The starting design is a minibinder of 64 residues in three helices, and modelling finds no settled position for it on its target, a probable nicotinate-nucleotide adenylyltransferase from Bombilactobacillus. All structures and effects on binding here are computed from predicted interfaces, not measured.

The target sequence is: MQSEVHQTIQTKPQLQTAQTDHHQRIGIMGGTFNPPHIGHLMVADQVMSQLGLNKIIFIPDANPPHVDHKTSIDVNDRVEMVRRAIIDHIHFELGLMEVHRGGVSYTYNTLKELTTAHPENKYYLIIGGDMVDYLPKWYKVDEIVKMVQLVGVCRKGYEKSSRYPIMWVNMPKTDVSSTWIRQTLQHGGSVRYFVPDLVLSYIEEKGLYQHAAQGNN

The starting binder is: MEGLTPDELAQLAVDLFEATFDGVWGADGFRQMVPDLAQSDDEEDREFAREILRDVLAHYLRSQ

Predicted structure:
């Protein structure tokens, strides 16, 4: 009986079947995604690959709080842009629990919903390394760290001290931001390659992020 | 910050967080909470929002 050990690299379908029946190690990437961009995708992929996670769930928030401007973007557009951003990555999924709940979502509530619904899974909450200093101010952070493993992302050598256990993933930092993308589009500039092509075509089709005078019509 | 109306303080929170953390993920509950505190009817909540925003502003300025 010579089902050699090296055949495991050829038995991915067999391993997939076994994994889908038991436990999964799942990364969580929350955000507004206004729009999603290549920086979000690179972080998600690096966390998944370096930690050997089964998948990453992207969870867009429902509404930006306290916006008194006419430039708010519809949650449905942000959801569709995320869907398009991740469509080519078999292990990236879209999570709509915050959108369906509506209103302001605190990270604790979303994580409690996920862990209650799937206590068999292990969850990894992805945060930027710069956010680590602000963890003590998070709503119910002491409960959060009991439910998930925090994963901080930064350049090597920029890991921060924390009283909370942080698993560090290192990668090159990109200076891509949703704010820069929105401002560039508002002024008629190009953001090709900063967002996936399908996201860019959606932005153009819907006229998103045009001059503030558009009035959201 | 002490001279801002609740609406102005909430807008500052939105703008400052976008300027400071746009490339940082996983902070959505924290980012959403601070504008709520800024517009609270409770002065202690508004002062807590100002305290947070002073810390974030200091962080932003160090990154220039």
């Amino acid at each position: 009986m010579q089902s050699e050990v090296h055949q495991t690299i050829q038995t991915k379908p067999q391993l997939q079947t076994a994994q889908t029946d038991h436990h999964q190690r799942i990364g969580i990437m929350g955000g507004t995604f206004n729009p999603p961009h290549i920086g979000h995708l690179m972080v998600a992929d690096q966390v998944m690959s370096q930690l050997g996670l089964n998948k990453i769930i992207f969870i867009p928030d429902a509404n930006p709080p306290h916006v008194d401007h006419k430039t708010s973007i519809d949650v449905n557009d942000r959801v569709e842009m995320v869907r398009r951003a991740i469509i080519d990555h078999i292990h990236f999924e879209l999570g709509l629990m915050e959108v369906h709940r509506g209103g302001v979502s605190y990270t604790y509530n979303t994580l409690k919903e996920l862990t209650t619904a799937h206590p068999e899974n292990k969850y990894y909450l992805i945060i930027g390394g710069d956010m680590v200093d602000y963890l003590p101010k998070w709503y119910k952070v002491d409960e959060i760290v009991k439910m998930v493993q925090l994963v901080g992302v930064c350049r090597k050598g920029y890991e921060k001290s924390s009283r909370y256990p942080i698993m560090w993933v290192n990668m090159p930092k990109t200076d891509v931001s949703s704010t820069w993308i929105r401002q560039t589009l508002q002024h008629g500039g190009s953001v090709r390659y900063f967002v996936p092509d399908l996201v860019l075509s959606y932005i153009e089709e819907k006229g998103l992020y045009q001059h503030a005078a558009q009035g959201n019509n | 910050m002490e001279g801002l109306t609740p609406d102005e303080l909430a807008q500052l929170a939105v703008d400052l967080f976008e300027a400071t953390f746009d490339g940082v993920w996983g902070a959505d509950g924290f980012r959403q909470m601070v504008p709520d505190l800024a517009q609270s009817d409770d002065e202690e909540d508004r002062e807590f929002a100002r305290e947070i925003l002073r810390d974030v502003l200091a962080h932003y300025l160090r990154s220039q």

Each trial mutates the incumbent, the best design so far.

Trial 1 changes Q to H at position 39, in the binder's second helix, where the glutamine has no assignable partner. If this mutation is made, predicted binding is likely to be poorer. The histidine variant also lacks a reliable placement, so no contact explains the decline.

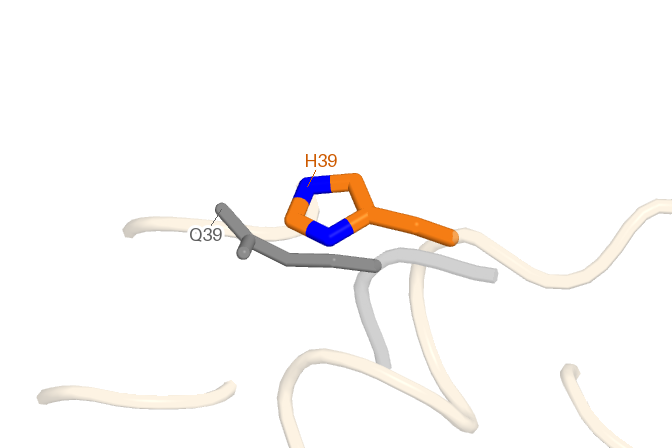
Q to H at position 39, with the old binder laid onto the new pose, the old side chain gray and the new one orange; target residues, blue in other close-ups, are too distant to draw. In every panel, a dashed line is a polar contact in that particular model; the text follows the consensus of the predictions, so the two can differ.

Trial 2 combines F to Y at position 21, in the first helix, with G to P at 29 and D to Q at 36, in the second. The original contacts are unknown. Carrying these mutations, the binder is predicted to be about as strong as the incumbent. Its Y21 rests against target M131, P29 meets target W138, and Q36 hydrogen-bonds to target Y106. Plausible contacts alone evidently do not guarantee a gain, and the starting design stays.

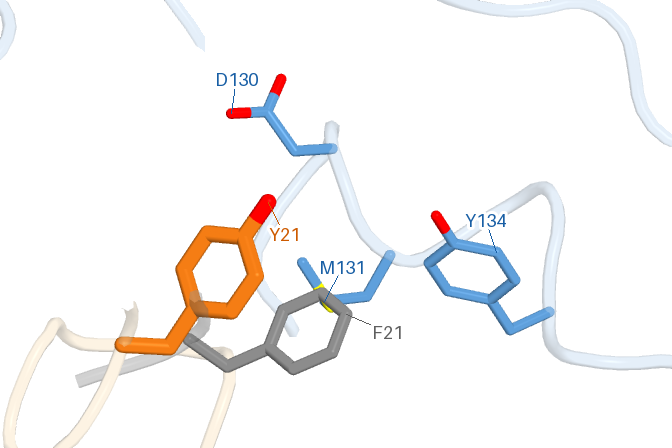
F to Y at position 21, beside target D130, M131 and Y134.

Trial 3 changes A to L at position 10, enlarging a first-helix residue with no established contact. With leucine, the modelled binder appears to hold the target less tightly. Its position remains uncertain, as does the cause.

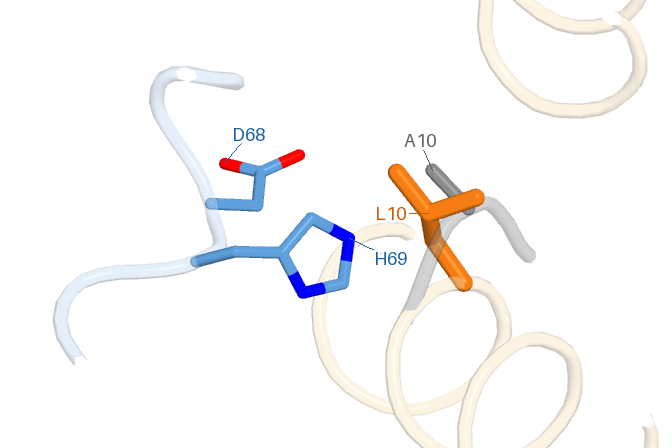
A to L at position 10, with the old binder laid onto the new pose near target D68 and H69.

Trial 4 changes D to S at position 22, in the loop after the first helix, where contacts are likewise undefined. Scoring this mutation suggests poorer predicted binding. Serine gives up the charge and some of the reach of aspartate, but without a dependable pose no lost interaction can be named.

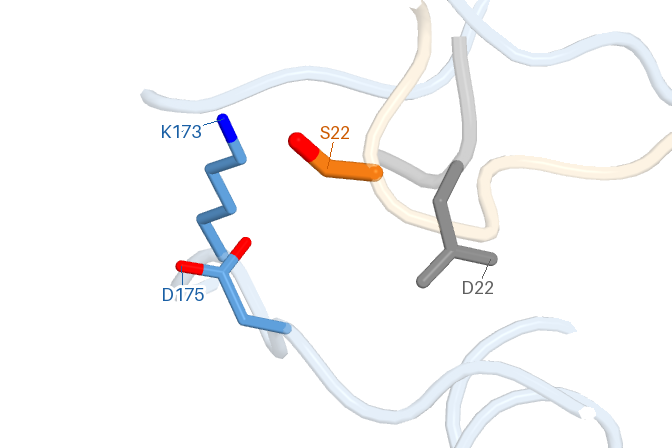
D to S at position 22, with the old binder laid onto the new pose near target K173 and D175.

Trial 5 makes A to S at position 10 and F to V at 21, in the first helix, and R to K at 31, in the second. None has a known partner. The variant shows a predicted loss of affinity and still does not settle on the target. Serine and valine are weaker helix formers than the residues they replace, which may contribute.

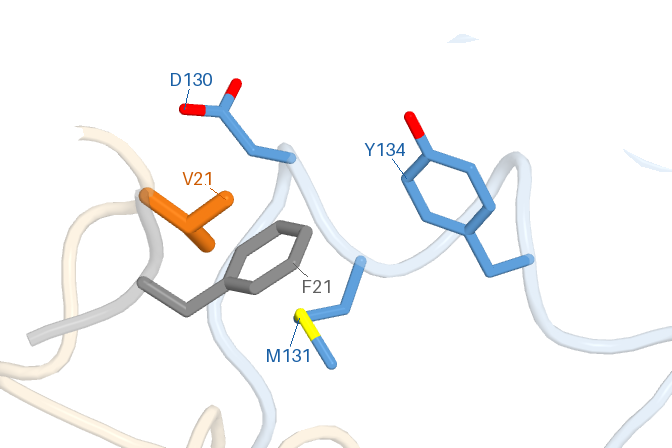
F to V at position 21, beside target D130, M131 and Y134.

Trial 6 alters other sites of unknown contact: Q to S at position 11 in the first helix, V to A at 24 in the loop, and D to K at 28 in the second helix. If these mutations are made, binding is expected to be poorer. No trustworthy pose emerges, and the charge reversal cannot be separated from the shortened side chains.

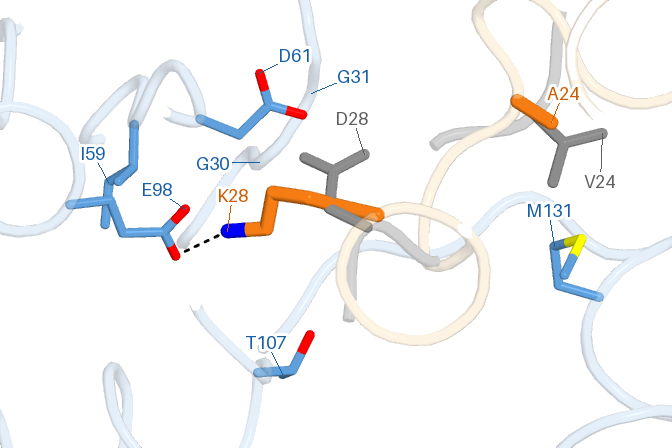
D to K at position 28 and V to A at 24, among target residues including G30, G31, D61, E98 and M131.

Trial 7 changes D to N at position 55, neutralizing a third-helix residue with no defined partner. Carrying asparagine, the design is probably a weaker binder than the incumbent, by prediction. The complex is too uncertain to show why.

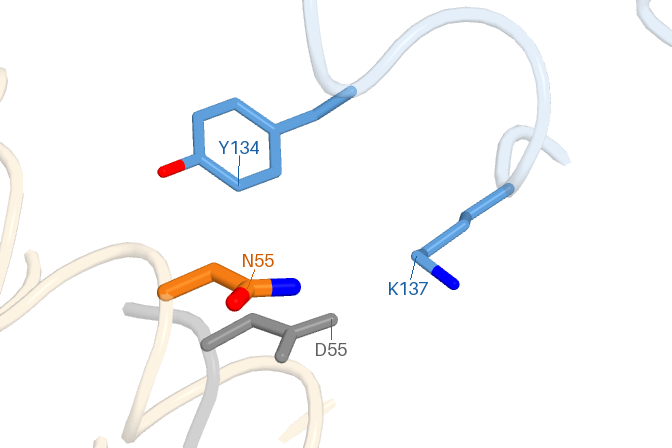
D to N at position 55, beside target Y134 and K137.

Trial 8 changes F to D at position 21, trading an aromatic ring of undetermined contacts for a small acid. With aspartate, the binder appears to bind less tightly in the model. There is again no firm pose, although the result would fit a need for a large nonpolar surface here. The starting design remains the incumbent.

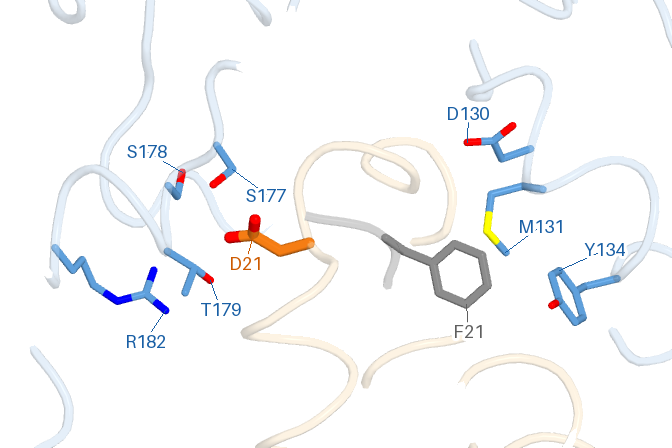
F to D at position 21, among target residues including D130, M131, Y134, T179 and R182.

Trial 9 returns to the unplaced second-helix glutamine with Q to Y at position 39. Scoring the mutation suggests better predicted binding, and the variant becomes the incumbent. Y39 lies against target H66. Its broad ring may help seat the helix, but aromatic character alone seems insufficient, since the smaller, more polar histidine fares worse than glutamine.

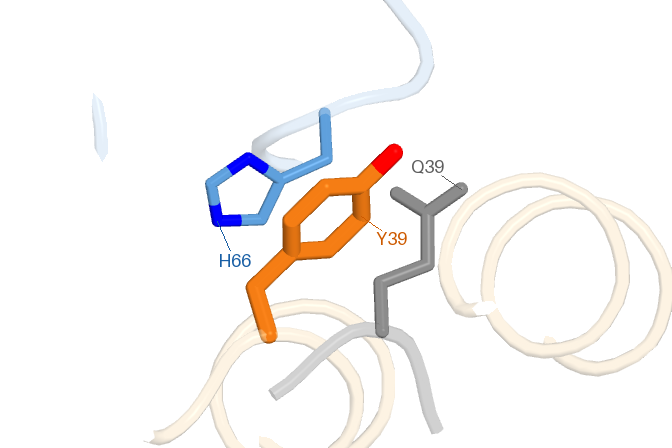
Q to Y at position 39, beside target H66.

Trial 10 changes W to P at position 25, in the loop, where tryptophan only grazes target G30 and I127. The variant shows a large predicted gain in affinity and is carried forward. P25 nestles against target strand residues M29, I126, I127 and G128, and its backbone hydrogen-bonds to that of G128.

The effect spreads. Binder E18 and D28 gain hydrogen bonds to target T179 and T32 respectively, and binder E51 forms a salt bridge with target K137. In exchange, binder G26 loses its backbone bond to target G30, and binder A27 leaves target W138. Proline is compact and restricts the backbone, so it probably shapes the loop to fit against the strands and lets the helices settle around it.

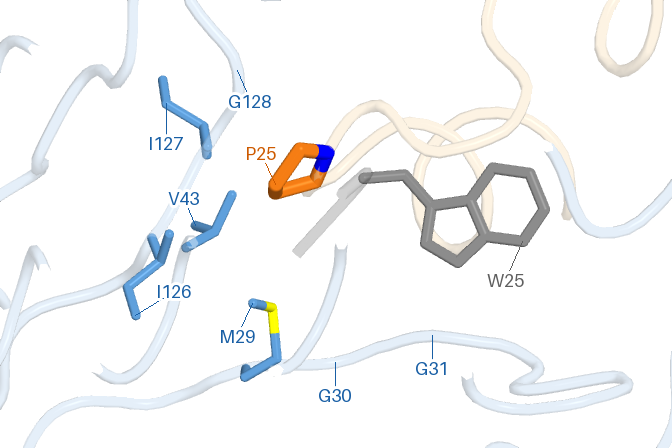
W to P at position 25, among target residues including M29, G30, I126, I127 and G128.

Trial 11 reworks the second helix with R to E at position 31, M to Q at 33 and P to V at 35. In the incumbent, R31 brushes target T32 and P64, M33 lies among target Y106, K137, W138 and Y139, and P35 meets target P65 and H66. If these mutations are made, predicted binding is likely to be better, and all three are kept.

E31 and V35 both rest on target P65. Q33 retains the aromatic neighbours and adds hydrogen bonds to the target backbone at K137 and Y139, while binder Q32 shifts from target V104 to D61 and S105. The new bonds may help, as may removing a proline from a helix, but no mutation is isolated.

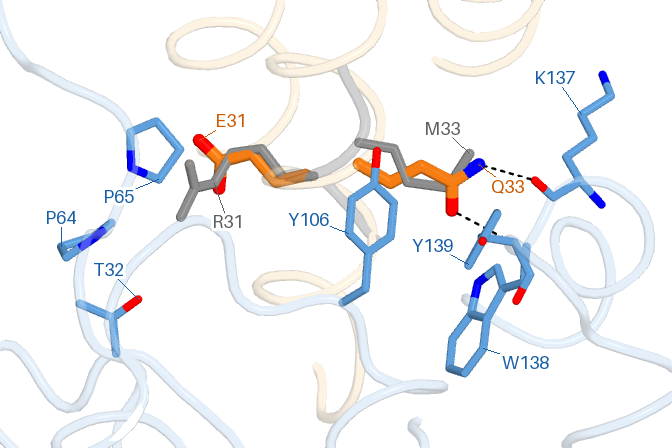
M to Q at position 33 and R to E at 31, among target residues including P65, Y106, K137, W138 and Y139.

Trial 12 makes D to E at position 22, Q to I at 32 and Q to D at 33. Loop residue D22 hydrogen-bonds to target S177 and T179. In the second helix, Q32 bonds to target D61 and the backbone of S105, and Q33 to the target backbone at K137 and Y139. Carrying these mutations, the design is predicted to be a weaker binder than the incumbent.

E22 still bonds around target T179, but I32 offers only packing, and D33 keeps only target Y139. The third helix also loses contacts, including the salt bridge from E51 to target K137. Losing the glutamines' reach and hydrogen-bond donors is a plausible cause, though the shares are unresolved.

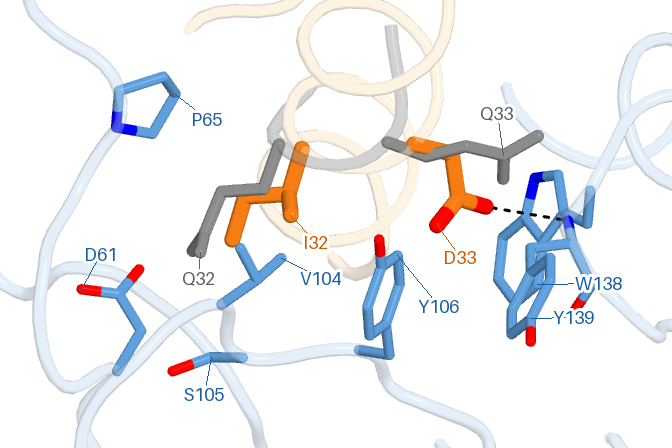
Q to I at position 32 and Q to D at 33, among target residues including D61, P65, S105, Y106 and Y139.

Trial 13 makes G to A at position 29 and D to A at 36, in the second helix, and H to K at 59, in the third. G29 skims target S105 and T107, D36 touches target V104 and bonds to Y106, and H59 touches target D130 and bonds to Y134. With these mutations, the modelled binder appears to bind about as tightly, and the incumbent stands.

A29 remains marginal and A36 keeps only target V104. K59 exchanges the hydrogen bond for a salt bridge with target D130, but approaches the like charge of target K160. Gains and losses may cancel, or each may be small.

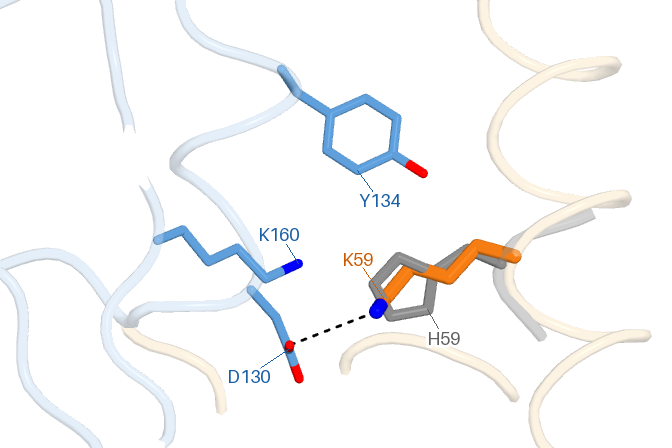
H to K at position 59, beside target D130, Y134 and K160.

Trial 14 makes F to V at position 21, D to N at 28 and H to W at 59. F21 now spans target D130, M131 and Y134, D28 hydrogen-bonds to the side chain and backbone of target T32, and H59 bonds to target Y134. The variant shows a large predicted loss of affinity. On the target, V21 reaches only M131, N28 only G31, and W59 only D130. Withdrawal from target Y134 and T32 together probably accounts for much of the loss, which cannot be assigned to one mutation.

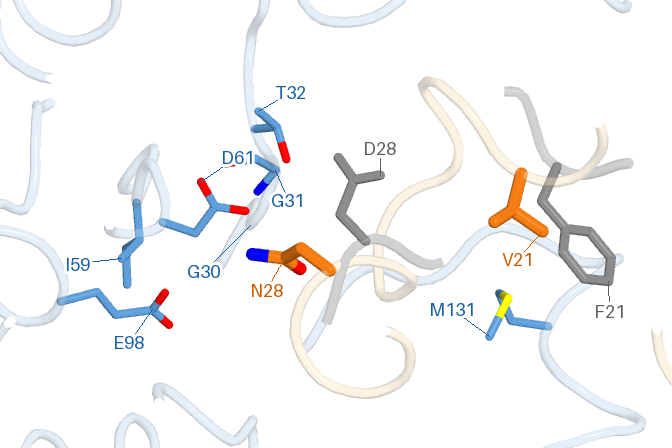
D to N at position 28 and F to V at 21, among target residues including G31, T32, D61 and M131.

Trial 15 changes F to V at position 30, where the ring extends from the second helix to target Y134, K137 and W138. Scoring this mutation suggests far poorer predicted binding. V30 touches target M131 and W138 but misses Y134 and K137, and binder Q32 loses its bonds to target D61 and S105. A short, branched side chain apparently cannot fill this largely aromatic patch, and the neighbouring polar contacts suffer with it.

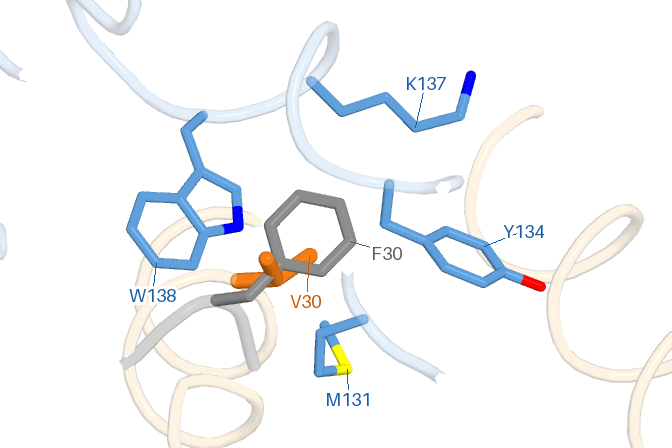
F to V at position 30, beside target M131, Y134, K137 and W138.

Trial 16 changes D to L at position 55, where aspartate makes a salt bridge with target K137 and a backbone hydrogen bond with target Y134. If this mutation is made, binding is expected to be comparable, so the incumbent is retained. L55 keeps the backbone bond. The lost salt bridge seems dispensable, perhaps because binder E51 also pairs with that lysine.

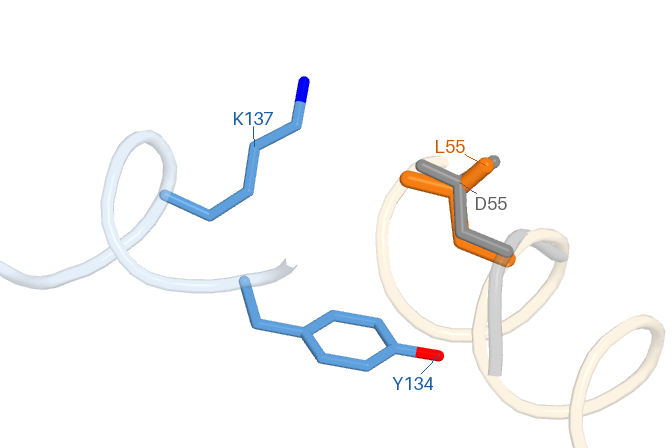
D to L at position 55, beside target Y134 and K137.

The best design is that of trial 11, which differs from the start by P25, E31, Q33, V35 and Y39. It is predicted to bind far better than the start, through a confidently modelled interface.

Its sequence is: MEGLTPDELAQLAVDLFEATFDGVPGADGFEQQVVDLAYSDDEEDREFAREILRDVLAHYLRSQ

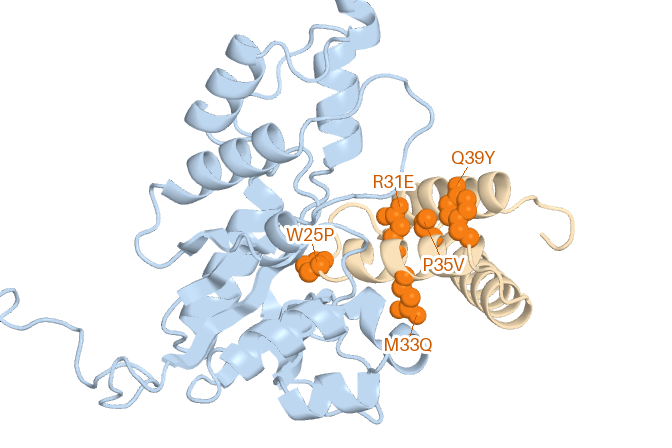
The whole final complex, with the target pale blue, the binder pale orange and the side chains that differ from the start as orange spheres.

The predictions favor, most clearly, a compact proline at binder position 25 against the target's strands and a phenylalanine at 30 against target Y134, K137 and W138. Tyrosine is favored at 39, although its contact with target H66 is not part of the final interface. With less certainty, because the evidence comes from grouped mutations or unsettled poses, they favor an aromatic ring at 21, aspartates at 22 and 28 to bond with target T179 and T32, and glutamines at 32 and 33 to reach the target backbone, along with E31 and V35 beside target P65.

There is room for leucine at binder position 55, and for alanines at 29 and 36 together with lysine at 59. The predictions disfavor a bulky tryptophan at 25, a small side chain at 21 or 30, histidine at 39, and combinations that strip the hydrogen bonds from positions 28, 32 and 33.